Nanobody swaps against a CUB domain of human CUB and sushi domain-containing protein 3

The target was a CUB domain of human CUB and sushi domain-containing protein 3: CPANELRLDSTGVILSPGYPDSYPNLQMCAWSISVEKGYNITMFVEFFQTEKEFDVLQVYDGPNIQSPVLISLSGDYSSAFNITSNGHEVFLQWSADHGNNKKGFRIRYIAF

The starting nanobody, numbered sequentially along its chain, was: QWQLVESGGGLVQAGGSLRLSCTASGRTSGIILMGWYRQTAGNEREWVAYISRRGITDYADSVKGRFTISRDNAKNTVYLQMNSLKPEDTAVYYCAALSRDPPRSYGGVSYFSWGQGTPVTVSS

Predicted complex (target, then binder):
């Protein structure tokens, strides 16, 4: 699980550790998406299934945790949906506790 | 207040080519991406390709190298050039657009809109 994986490409896929198998216990992972200035980022949450309230993905509108929160995701989402940034950087932070692990998530992004 | 209209589907032999088009009409200023999904009977829609207004593209692994998405901004039209078609490419192809409402507003809601679908059959 990356401590802070830098994503510089204009497209990409972010997966929970072990995806499509269940994610491991006691994880703290982070991803930084940084695209060309003047672009925005849209993220397609294609699959999301985590233990509600305990296993949380925080998505920040900017480069770090001091940026505004776009969304906090936890639980099971039956339909895909999109999250769109207001700038060229997004920071994602994932935490998982012990027990009750689920399949995790697959998130695709594209700059625009 | 706006519509997606697809065309170009049909029957083609394996190894052949087809070009799909999708035109957006009406108030299109909020569209940030256009793309294609496909669906076989009894299955969920599968993503195929996206293109942004600025021309950034991405493709599903199953079609990389065979399909090319392109855009004519003046006509609000997106094209999917499908080459080296295989029987497994048989599906109903749907144009999709991702929109922000209100356009260019921070924190705007994003939503999908879909075309009617155009069937593609690839015979072996």
């Amino acid at each position: 699980c990356p401590a802070n994986e830098l994503r510089l490409d204009s497209t990409g896929v972010i997966l929970s550790p072990g995806y499509p198998d269940s994610y491991p216990n006691l994880q703290m992972c982070a991803w930084s998406i940084s695209v060309e200035k003047g672009y925005n980022i849209t993220m397609f949450v294609e699959f999301f299934q985590t233990e509600k309230e305990f296993d949380v993905l925080q998505v920040y509108d900017g480069p770090n945790i001091q940026s505004p929160v776009l969304i906090s995701l936890s639980g099971d989402y039956s339909s895909a949906f999109n999250i769109t940034s207001n700038g060229h950087e997004v920071f994602l932070q994932w935490s998982a506790d012990h027990g009750n692990n689920k399949k995790g998530f697959r998130i695709r992004y594209i700059a625009f | 207040q706006w519509q997606l209209v697809e065309s170009g589907g049909g029957l083609v032999q394996a190894g052949g080519s087809l070009r799909l088009s999708c035109t957006a009409s009406g108030r299109t200023s909020g569209i940030i991406l256009m793309g294609w999904y496909r669906q076989t009977a009894g299955n969920e829609r599968e993503w195929v390709a996206y293109i942004s207004r600025r021309g950034i593209t991405d493709y599903a692994d199953s079609v990389k190298g065979r399909f090319t998405i392109s855009r004519d901004n003046a006509k609000n039209t997106v094209y999917l050039q499908m080459n080296s078609l295989k029987p497994e490419d048989t599906a109903v192809y749907y144009c999709a657009a991702l929109s922000r409402d209100p356009p260019r507003s921070y924190g705007g809601v994003s939503y999908f809109s879909w075309g009617q679908g155009t069937p593609v059959t690839v015979s072996s």

Every structure and binding outcome described here was predicted by computer, and none was measured.

The first candidate combined S99V and S110P in CDR3, and the modelled interaction got much weaker. Binder Ser99 had no consistent contact, but Ser110 had hydrogen-bonded to target Thr84. Proline has neither a hydroxyl nor a backbone NH, and it restricts loop shape, so it was a plausible culprit. The variant had no reliable pose, however, and the two swaps could not be separated.

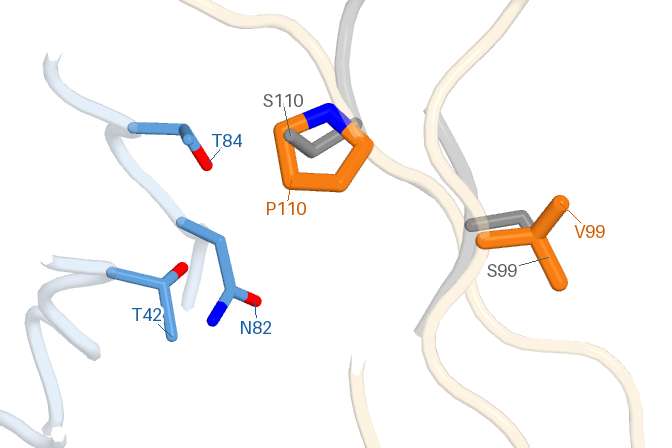
S99V and S110P near target Thr42, Asn82 and Thr84, with old side chains in gray, new ones in orange and target residues in blue. Each close-up shows one of several predicted models, with close polar atoms joined by dashes; the description keeps to bonds found in a majority of the models.

Y50S in CDR2 left the modelled interaction about the same. The tyrosine had rested against target Phe44, whereas the serine only grazed target Arg108. Meanwhile, binder Tyr106 picked up target Val69 and Leu70, which may have offset the lost aromatic packing.

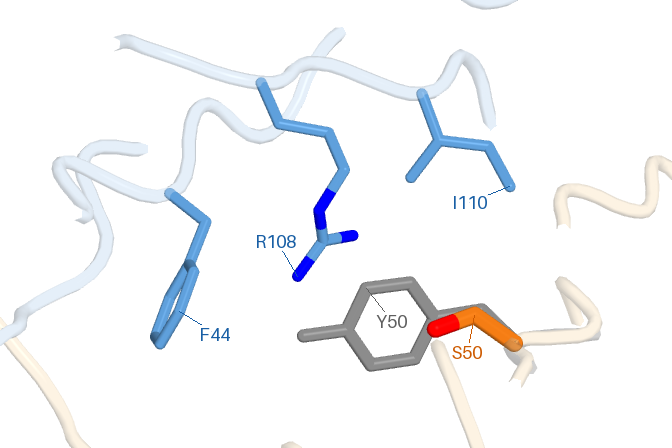
Y50S with target Phe44, Arg108 and Ile110.

With R54K and I56M in CDR2, the modelled interaction became far weaker. Binder Arg54 had hydrogen-bonded to the backbone of target Gly38 and leaned on Tyr39, while binder Ile56 sat among target Ser10, Tyr39, Ile110 and Ala111. The variant could not be placed with confidence. Both swaps look conservative, but lysine lacks arginine's flat guanidinium group and methionine lacks isoleucine's branching, so shape may have mattered at either site.

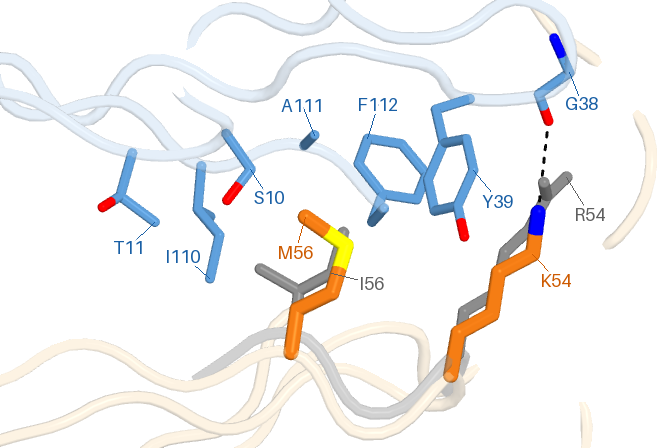
R54K and I56M among target residues including Ser10, Gly38, Tyr39 and Ile110.

The next candidate, R54W alone, also weakened the modelled interaction greatly and gave no dependable pose. This time the loss belonged to one position. Tryptophan offers a flat surface, but it probably could not reproduce arginine's flexible reach to the backbone of target Gly38 while fitting against Tyr39.

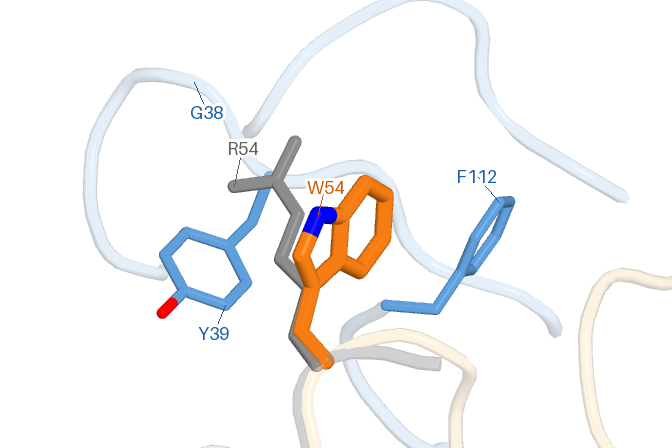
R54W laid onto the parent's pose, beside target Gly38, Tyr39 and Phe112.

Pairing T57I in CDR2 with Y106R in CDR3 made little difference to the modelled interaction. Binder Thr57 had skimmed target Thr11 and Ile110, and isoleucine skimmed only Thr11. The new arginine lay more fully against target Asn86 than the tyrosine had, without evident benefit.

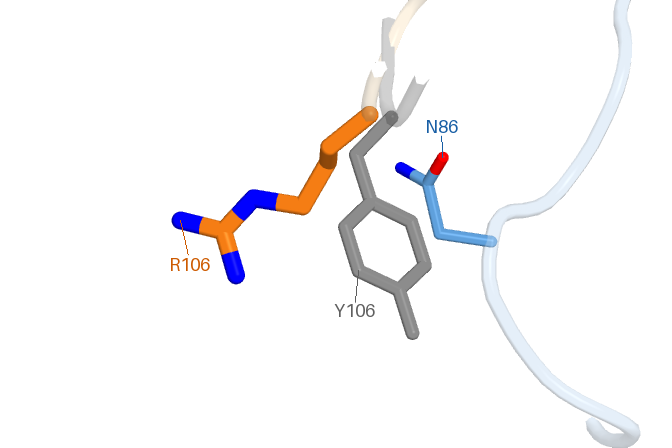
Y106R beside target Asn86.

R54G in CDR2 and L98K in CDR3 together made the modelled interaction much weaker. Glycine removed the side chain that had engaged target Gly38 and Tyr39. Lysine put a charge where leucine had fitted against target Thr42, Phe44 and Asn82, and burying a charge is usually costly. No trustworthy pose emerged, and either swap could have been responsible. The starting design remained the parent.

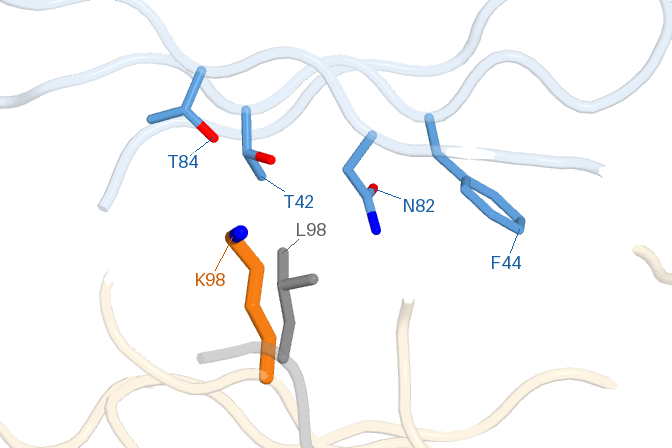
L98K with target Thr42, Phe44, Asn82 and Thr84.

When G30S in CDR1 was combined with T57I in CDR2, the modelled interaction got stronger, and this candidate became the parent. The contacts did not explain why. Neither glycine nor serine at binder position 30 touched the target consistently, and Ile57 again only brushed target Thr11. An effect on loop conformation was possible, but neither swap was tested alone.

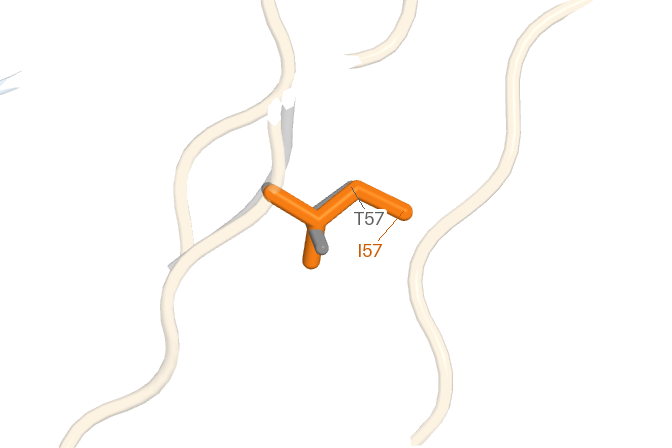
T57I, with no target residue near enough to be drawn.

D58Q in CDR2 weakened the modelled interaction. Aspartate had lain against target Thr11. Glutamine kept that contact, reached target Arg108 and Ile110, and hydrogen-bonded to Arg108 and the backbone of target Tyr109. Binder Ser110 also gained a hydrogen bond to target Asn82. Losing a negative charge near the target's Arg108 might have outweighed all this, but the added contacts alone would have suggested the opposite result.

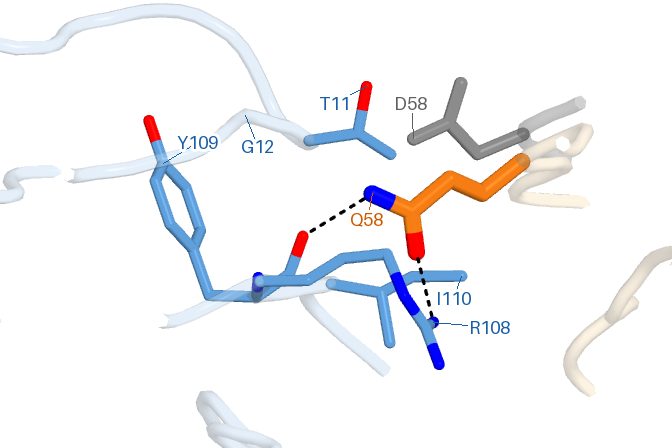
D58Q with target Thr11, Gly12, Arg108, Tyr109 and Ile110.

After R104S and G108Y in CDR3, the modelled interaction was essentially unchanged. Binder position 104 had no lasting contact before or after. The glycine had grazed target Thr84, and the much larger tyrosine added only glancing contacts with target Leu70, Ile83 and Asn86. Binder Arg54 also came to rest on target Phe112. Neither swap was kept.

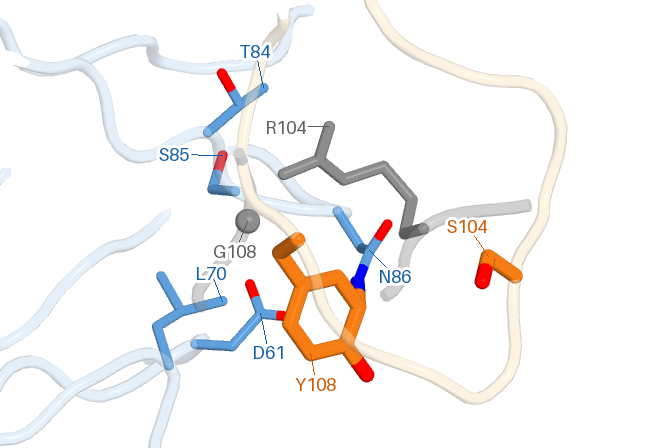
R104S and G108Y with target Asp61, Leu70, Thr84, Ser85 and Asn86.

R53N in CDR2 strengthened the modelled interaction and was carried forward. The arginine had found no regular partner, while the shorter, neutral asparagine settled against target Phe112, as did neighboring binder Arg54. Binder Glu44 formed a salt bridge with target Arg106 and binder Tyr50 met target Arg108, although binder Arg100 lost its hydrogen bond to the backbone of target Ser85. A closer fit around the target's Phe112 ring was a reasonable explanation, though the changes were spread across the interface.

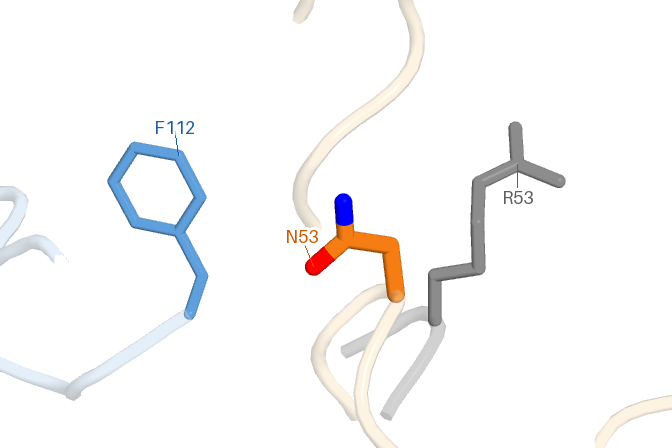
R53N beside target Phe112.

On this new parent, R100Y in CDR3 gave a weaker modelled interaction. The arginine had been lying against target Phe112, and tyrosine kept that contact while adding packing with target Thr84 and a hydrogen bond to Asn86. Farther away, binder Leu33 and Tyr50 replaced Tyr37 against target Phe44, and the links from binder Glu44 to target Arg106 and from binder Tyr50 to target Arg108 disappeared. This mix of gains and losses offered no clear cause.

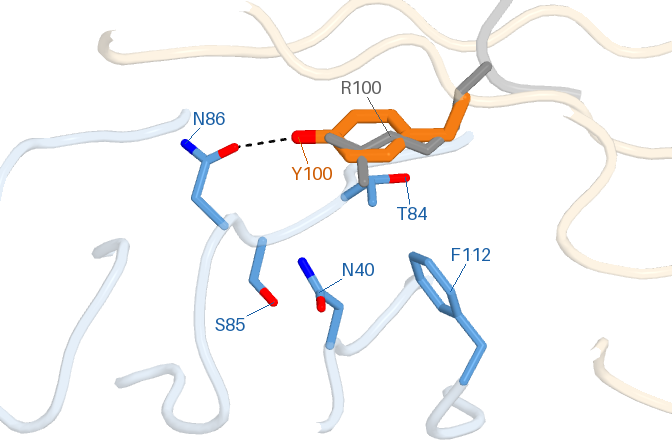
R100Y with target Asn40, Thr84, Ser85, Asn86 and Phe112.

A candidate carrying R104Y and G107Y in CDR3 left the modelled interaction roughly level with the parent's. Binder position 104 still had no stable contact, and position 107 traded a faint touch on target Ile71 for one on Leu70. Binder Asn53 lost its packing against target Phe112. Neither new ring appeared to find a surface to bury itself against.

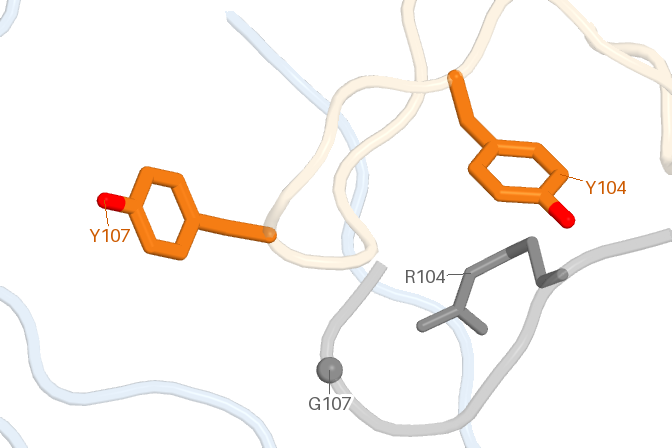
R104Y and G107Y, with the parent laid onto the new pose and no target residue close enough to draw.

Y106R, now tried by itself, had no appreciable effect on the modelled interaction. In this parent the CDR3 tyrosine made no persistent contact, and arginine only just reached target Val69 and Leu70, hydrophobic residues with nothing to offer its charge.

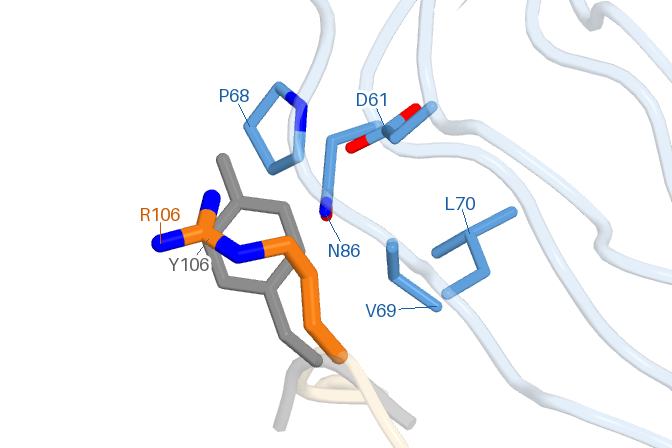
Y106R with target Asp61, Pro68, Val69, Leu70 and Asn86.

With R104T in CDR3, the modelled interaction again held steady. Threonine brushed target Asn86, where arginine had made no regular contact, and binder Tyr106 gained packing against target Pro68 and Leu70. The binder's Glu44 salt bridge was lost, as was the contact between binder Asn53 and target Phe112. Position 104 had now tolerated serine, tyrosine and threonine, as expected of a site outside the main interface, and the parent stayed as it was.

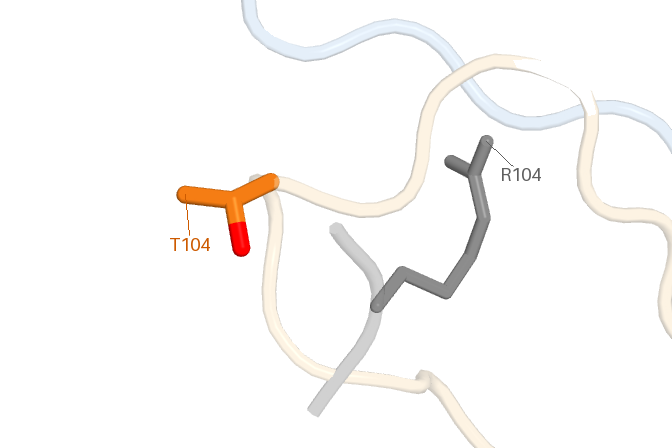
R104T, with the parent laid onto the new pose and no target residue within drawing range.

F112L in the binder's CDR3 made the modelled interaction stronger, and the candidate became the parent. Both phenylalanine and leucine packed against target Phe44, but with leucine, binder Leu33 and Tyr50 joined them on that ring while Tyr37 left it. The binder's Glu44 salt bridge and the contact between binder Tyr50 and target Arg108 were lost. The same rearrangement had accompanied the weaker R100Y candidate, so it could not explain the gain by itself. The smaller, still hydrophobic leucine may simply have fitted the ring better.

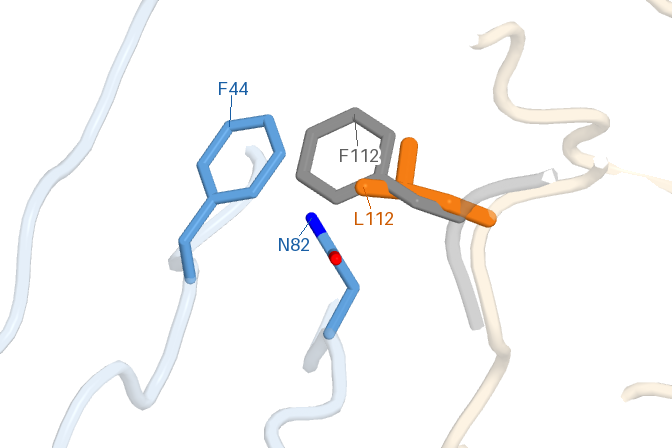
Binder swap F112L beside target Phe44 and Asn82.

At the same position, L112D made the modelled interaction far weaker. Aspartate lost leucine's contact with target Phe44 and found no consistent replacement. Binder Leu98 took up contact with that ring, but the backbone-to-backbone hydrogen bond between binder Ser110 and target Asn82 disappeared, along with the packing of binder Tyr111 against target Phe81. A carboxylate prefers water to an aromatic face, and it probably drew this stretch of CDR3 away.

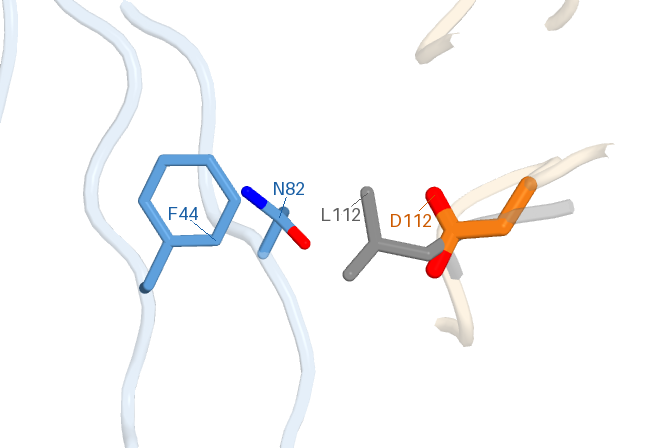
L112D beside target Phe44 and Asn82.

G108Y alone in CDR3 neither strengthened nor weakened the modelled interaction noticeably. Glycine and tyrosine both made only marginal contact with target Asn82, Ile83 and Thr84. As in the earlier pairing with R104S, there seemed to be room for a ring but little for it to grip.

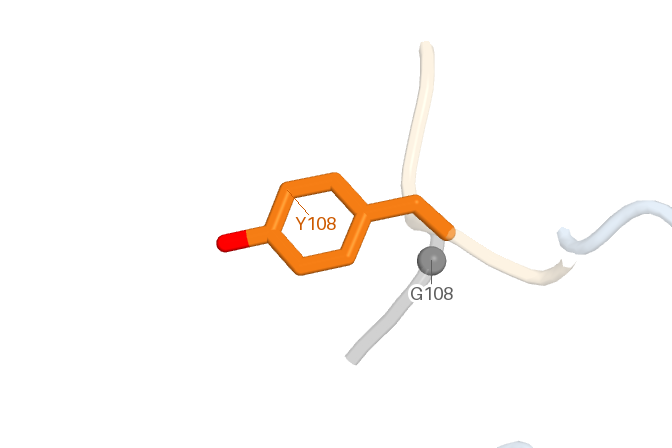
G108Y, with no target residue near enough to be shown.

Combining L33V in CDR1 with S52W in CDR2 weakened the modelled interaction sharply. Binder Leu33 had packed against target Phe44, and binder Ser52 against target Phe112. Valine may have been too short for the first contact, or tryptophan too bulky for the second. Without a reliable pose or separate tests, the cause stayed open, and the parent was retained.

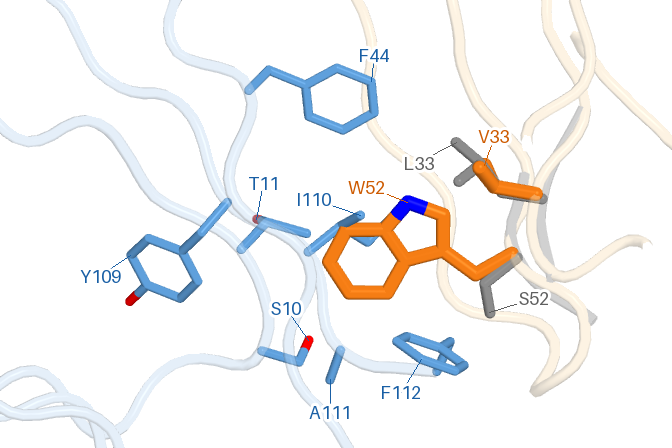
L33V and S52W laid onto the parent's pose, with target residues including Phe44, Ile110 and Phe112.

The best design overall carried G30S, R53N, T57I and F112L. Its interface was confidently predicted, and its modelled interaction was far stronger than the starting design's.

Its sequence was: QWQLVESGGGLVQAGGSLRLSCTASGRTSSIILMGWYRQTAGNEREWVAYISNRGIIDYADSVKGRFTISRDNAKNTVYLQMNSLKPEDTAVYYCAALSRDPPRSYGGVSYLSWGQGTPVTVSS

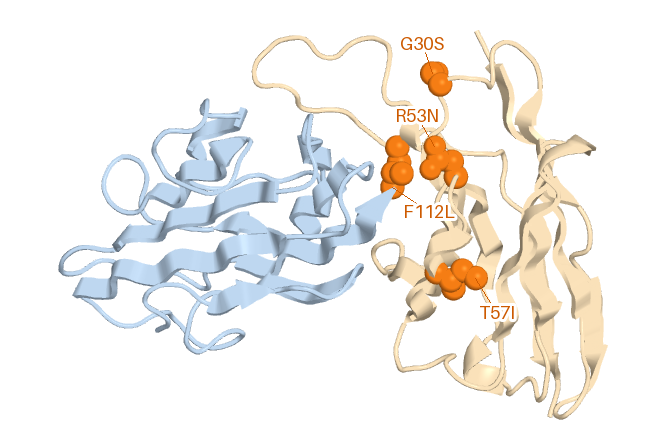
The whole final complex, with the target in pale blue, the binder in pale orange and the side chains that differ from the start as orange spheres.

Taken together, the predictions favored a binder that fitted closely around two target rings, Phe44 and Phe112. Target Phe44 was covered by hydrophobic side chains from binder Leu33, Tyr50 and Leu112. At binder position 112, leucine did better than phenylalanine and far better than aspartate, while position 50 tolerated serine in the starting design. Target Phe112 was met by binder Ile32, Ser52, Arg54 and Arg100. Arginine was preferred to tyrosine at 100, and asparagine to arginine at 53, although the direct Asn53 contact did not appear in every model.

Beside these rings, the models favored keeping binder Arg54 for target Gly38 and Tyr39, and Asp58 rather than glutamine next to target Thr11. Binder Ile56 filled the patch by target Tyr39 and Ile110, and binder Leu98 lay on target Thr42 and Asn82. Binder Val109 and Tyr111 packed against target Phe81, with the Ser110 backbone between them bonding to target Asn82.

The predictions argued against replacing binder Arg54 or putting a negative charge against target Phe44. Less certainly, because these swaps came in pairs, they also disfavored valine at binder position 33, bulk at 52, methionine at 56, lysine at 98 and proline at 110. Swaps at binder positions 104, 106, 107 and 108 changed little, and extra hydrogen bonds were no guarantee of a stronger modelled interaction.